Interviewer: The target is a Pseudomonadota protein containing a prolyl 4-hydroxylase alpha subunit Fe(2+) 2OG dioxygenase domain: MIHVHDDFLSCYDELRAFADTADYAGEKNPVDGVIYPNINAKIPDAVRSEVIENLSDLLGRKPEKVTMFLRMSPAGVHVPHIAHHDLSMGQFSLMLYLNDHEQGGTGLLRHRRTGMSWAPEDPLFTAVAQADQNNTEAWAITSTAQMKQNRAAIFEAAQFHCALPVGGFGETPKDARTVLTVFFT

The starting design is a 66-residue minibinder: DEEEEERKEVKKLAKKALRYLADQYFESEGDPEKQKEYREAFERVRKFAKEVKKDPELLKEFKKIL

Where do they meet?

Designer: At a target helix carrying P123, L124, F125, A127, V128, Q130 and A131, flanked by loop residues R113, T114 and D122. The binder's first helix contributes R19, A22, D23, Y25, F26 and E27, and its second R39, F42 and R46. Every structure and outcome here is computed, and none is measured.

Interviewer: Any binding penalty from R46Y in the binder?

Designer: None; the prediction is a bonus. Both side chains touch the target's P123, but an aromatic ring may cover proline better than flexible arginine does. The binder's R19 also gains a hydrogen bond to the target's Q130. This design becomes the parent sequence, on which further mutations build.

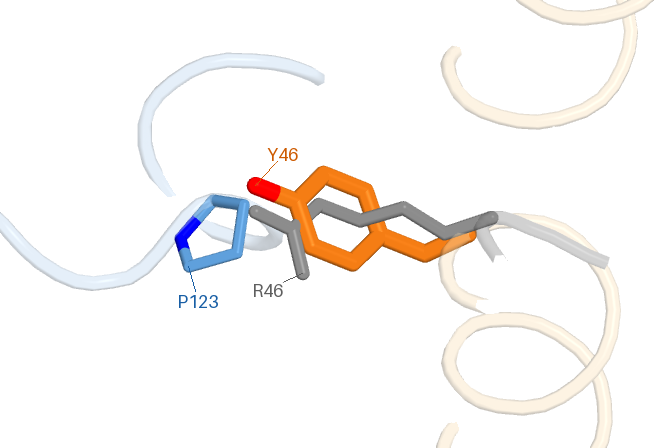
R46Y beside the target's P123, with the old side chain gray, the new one orange and target residues blue. Here and below, any dashes link polar atoms that lie close in one sampled model; the text follows the consensus of the predictions, so the two can differ.

Interviewer: Should I expect R19N/E27I/R39Q to leave binding intact, or change it?

Designer: Expect a change, much for the worse, with no reliable placement on the target. The binder gives up R19's hydrogen bond and two salt bridges, E27 to the target's R113 and R39 to its D122. Their separate costs are unclear.

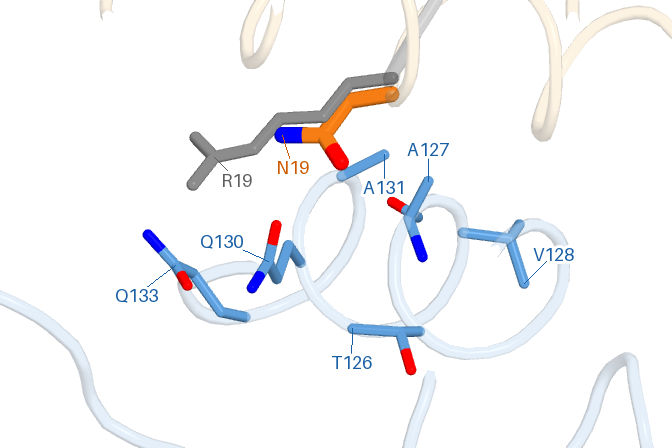
R19N overlaid on the parent pose, near the target's Q130 and A131.

Interviewer: Explain briefly how R19M/F26L/E27Y changes binding.

Designer: It severely erodes predicted binding. M19 still touches the target's Q130 and A131, without the hydrogen bond. L26 reaches the target's R113 and T114 but misses L124, F125 and V128, the hydrophobic patch that phenylalanine covers. Y27 only grazes R113, and the binder's D23 loses its backbone hydrogen bond there.

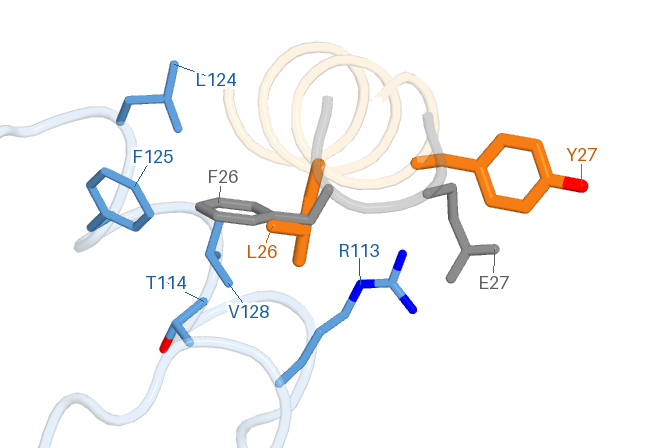
F26L/E27Y with the target's R113, T114, L124, F125 and V128.

Interviewer: Tighter or looser after A22F/F26Y?

Designer: Far looser in the model, which finds no convincing complex. The binder's small A22 nestles against the target's L124, A127 and V128, where a ring may not fit. Tyrosine at 26 also brings a hydroxyl to a largely nonpolar patch. Either could be responsible.

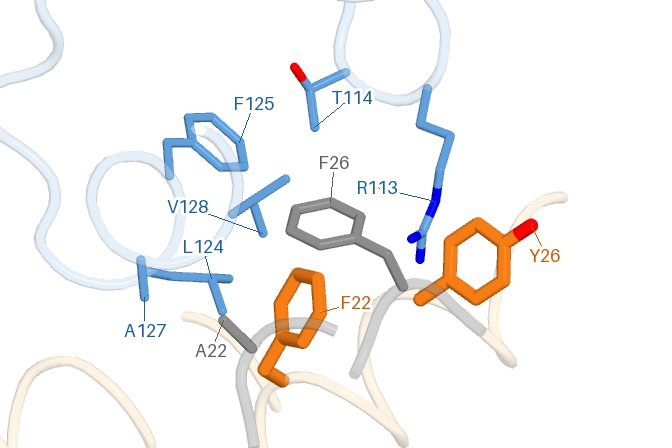
A22F/F26Y near the target's L124, F125, A127 and V128.

Interviewer: Predict the outcome of L18I/F26R/F42L on complex formation.

Designer: It is predicted to be strongly disfavoured, leaving the arrangement uncertain. The binder's L18 merely brushes the target's A127, whereas F42 rests on P123, L124 and A127. Removing both phenylalanines and putting a charge at 26 plausibly dismantles the hydrophobic centre.

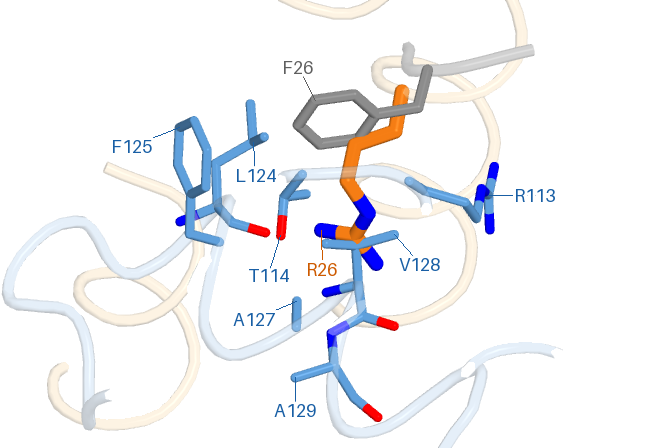
F26R superimposed on the parent pose, near the target's T114, L124, F125 and V128.

Interviewer: Is there a penalty for D23S/Y46R?

Designer: Yes, a predicted penalty. Serine gives up aspartate's salt bridge and backbone hydrogen bond to the target's R113, although the binder's F26 now touches that arginine. R46 still meets the target's P123, but the binder's R19 loses its hydrogen bond. Undoing the earlier tyrosine gain may account for some of the drop.

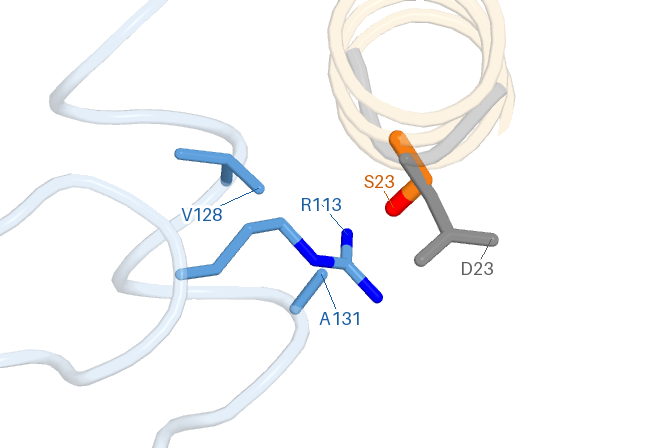
D23S with the target's R113, V128 and A131.

Interviewer: Would Y25I/Y46F preserve binding or alter it?

Designer: Alter it, greatly for the worse by prediction, and no dependable pose emerges. In the parent sequence, Y25 lies against the target's L124 and Y46 against its P123. Isoleucine is shorter and branched, while phenylalanine lacks only the hydroxyl, so I suspect position 25 without being able to isolate it.

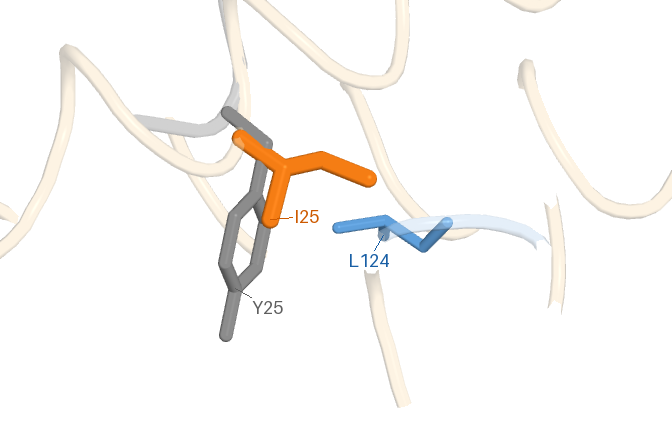
Y25I laid onto the parent pose beside the target's L124.

Interviewer: What does R39Y do to binding?

Designer: It sharply erodes it in the prediction, with no trustworthy docking. The binder's R39 both pairs with the target's D122 and leans on L124. Tyrosine cannot supply the positive charge, so this single mutation suggests that arginine's charge, reach or both matter.

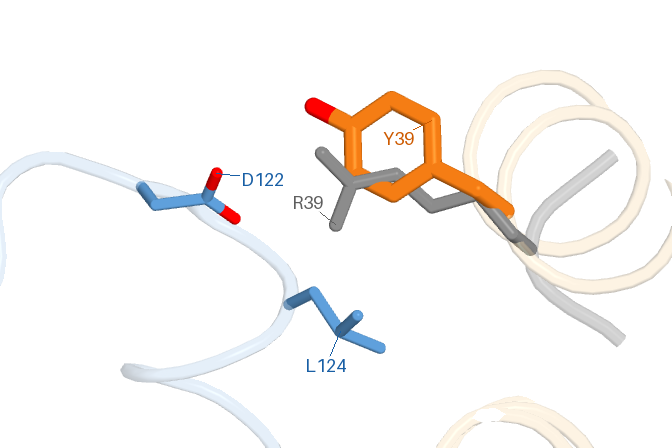
R39Y with the target's D122 and L124.

Interviewer: Is binding tighter or looser with R19S/D23T/F42H?

Designer: Looser, as modelled. S19 keeps the target's A131 but loses Q130, and T23 gives up the bonds to R113, which the binder's F26 now touches. H42 holds the target's P123 and L124 but not A127. A smaller, more polar ring may suit that surface less well, though the mutations share the result.

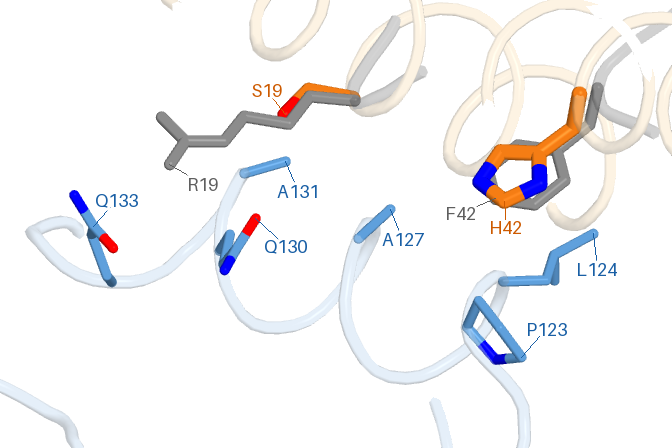
F42H and R19S near the target's P123, L124, A127, Q130 and A131.

Interviewer: How should L18A/F42I affect complex formation?

Designer: It is predicted to be heavily disfavoured, without a credible bound position. Isoleucine is hydrophobic but may not reproduce F42's flat face against the target's P123, L124 and A127. The binder's L18 scarcely reaches the target, though trimming it could disturb the binder's own packing.

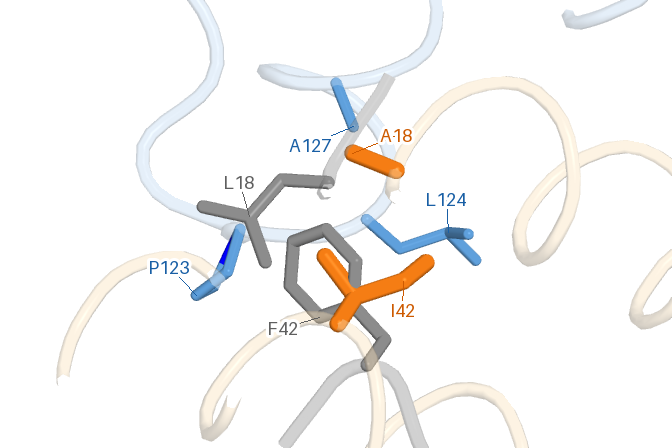
F42I and L18A with the target's P123, L124 and A127.

Interviewer: Does R19E/E27D cost any binding?

Designer: No predicted cost, and no real bonus either. E19 keeps the target's A131 while losing Q130, and the shorter D27 still forms the salt bridge to the target's R113. The hydrogen bond from position 19 therefore looks dispensable. The parent sequence stays as it is.

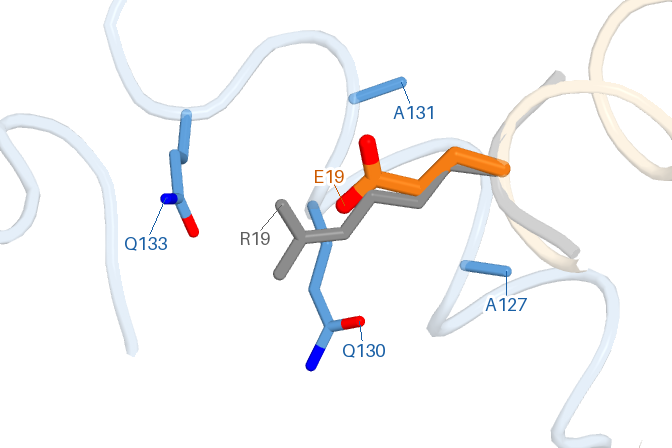
R19E near the target's A127, Q130, A131 and Q133.

Interviewer: Should binding stay intact with R19M/Y25W?

Designer: No, it is expected to worsen greatly. M19 keeps its neighbours but cannot hydrogen-bond to the target's Q130. W25 reaches the target's F125 as well as L124, yet the binder's A22 and F26 both lose L124. D23 also loses its backbone hydrogen bond to the target's R113, which F26 now contacts. The larger ring may be prying the central contacts apart.

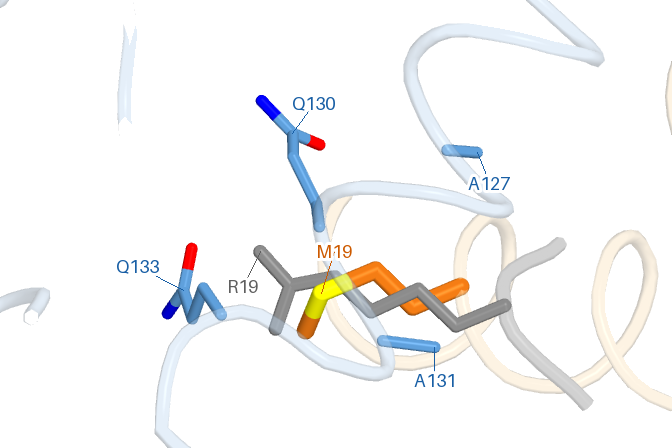
R19M near the target's A127, Q130, A131 and Q133.

Interviewer: What is the effect of F42M?

Designer: It badly erodes computed binding, and the pose becomes unreliable. Methionine is nonpolar but flexible, so hydrophobicity alone seems insufficient. The target's P123, L124 and A127 apparently prefer a broad, rigid ring.

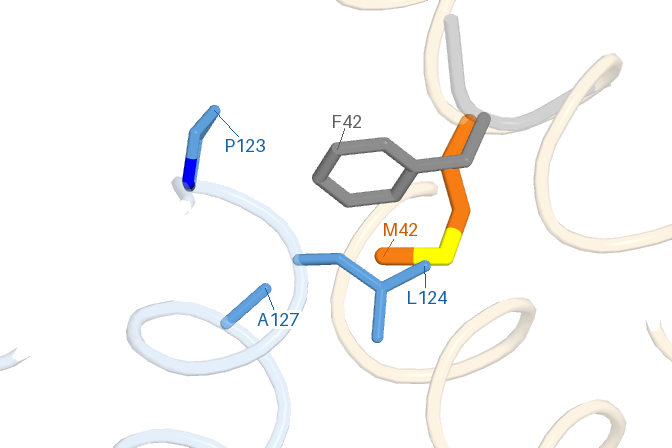
F42M overlaid on the parent pose with the target's P123, L124 and A127.

Interviewer: Tighter or looser after D23W/R39K/F42I?

Designer: Much looser by prediction, with no well-supported complex. Tryptophan replaces an acid beside the target's R113, lysine offers D122 a charge without arginine's forked tip, and position 42 again loses its ring. That last loss could suffice, so lysine cannot be judged separately.

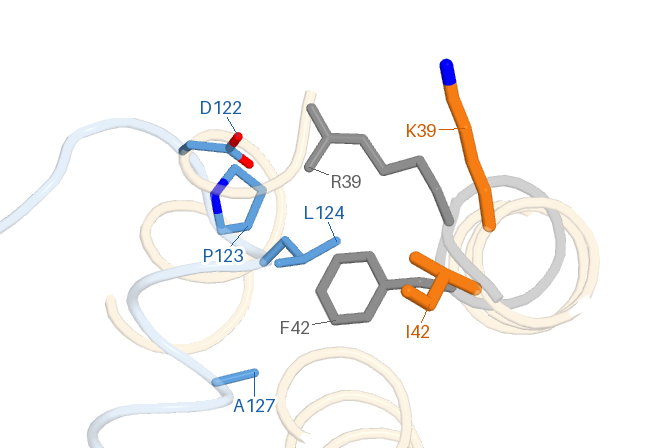
F42I and R39K superimposed on the parent pose, near the target's D122, P123, L124 and A127.

Interviewer: What do you predict for complex formation with F26S/R39W?

Designer: It is predicted to be strongly disfavoured, and the binder's placement is doubtful. Serine is too small to cover the target's L124, F125 and V128 as F26 does. Tryptophan, like tyrosine earlier, cannot form a salt bridge with the target's D122.

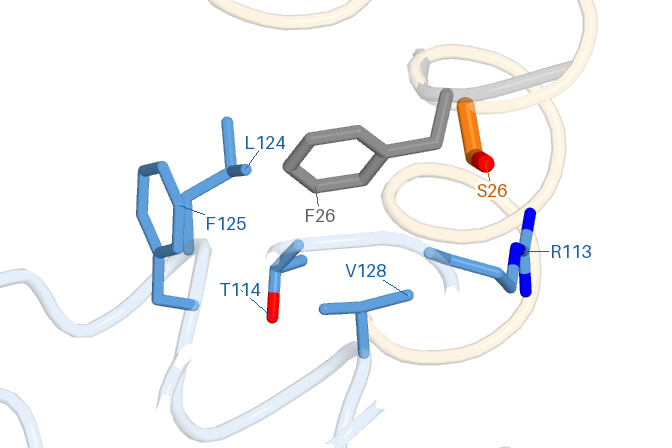
F26S laid onto the parent pose with the target's R113, T114, L124, F125 and V128.

Interviewer: Any penalty from D23T/E27D?

Designer: None; it brings a predicted bonus. T23 only skims the target's R113, V128 and A131, but D27 keeps a salt bridge to R113, and the binder's F26 gains contact with it. Removing D23 also takes a negative charge away from the target's D132, which may offset the lost bonds. Both mutations appeared in earlier designs that brought no gain, so neither earns sole credit. Both join the parent sequence.

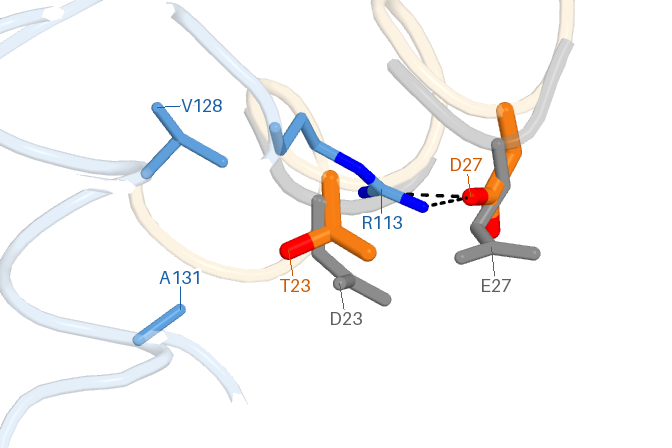
D23T/E27D with the target's R113, V128 and A131.

Interviewer: Should I expect K12R/R19E/F48A to maintain binding or change it?

Designer: Change it, for the better in the prediction, and these mutations are kept. E19 touches the target's Q130 and A131 without arginine's hydrogen bond. The binder's positions 12 and 48 have no stable target contact before or after, so the contacts do not explain the gain.

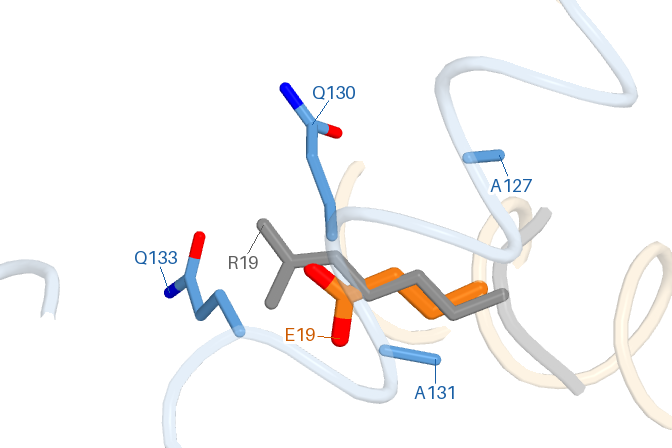
R19E beside the target's A127, Q130, A131 and Q133.

Interviewer: Which design is best overall?

Designer: That last one, carrying K12R/R19E/D23T/E27D/R46Y/F48A. It is predicted to bind far better than the start, with a confidently modelled interface, although the binder's E43 sits near the target's similarly charged D122.

Its sequence is: DEEEEERKEVKRLAKKALEYLATQYFDSEGDPEKQKEYREAFERVYKAAKEVKKDPELLKEFKKIL

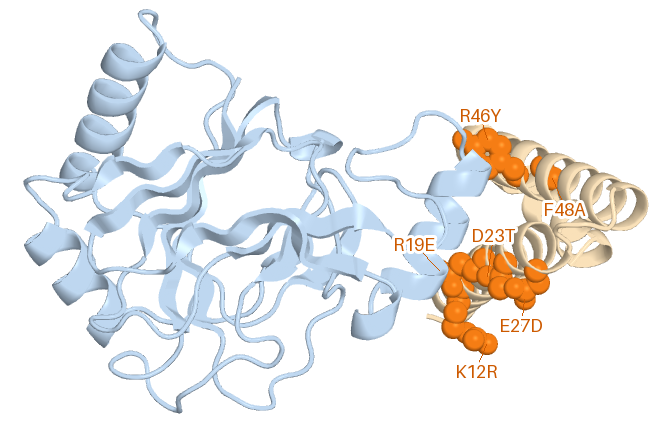
The final complex, with the target pale blue, the binder pale orange and side chains that differ from the start as orange spheres.

Interviewer: What does this target want from a binder?

Designer: The predictions favor a close hydrophobic fit around the target's L124: small A22, with aromatic Y25, F26 and F42, and Y46 over the target's P123. They favor a salt bridge on each flank, from the binder's R39 to D122 and from an acid at 27 to R113. Position 19 can take glutamate, and 23 can take threonine alongside D27.

They argue against replacing F42 with a flexible chain or R39 with an aromatic ring, each shown by a single mutation. Designs with several mutations also caution against adding bulk at 22, resizing Y25 or substituting F26.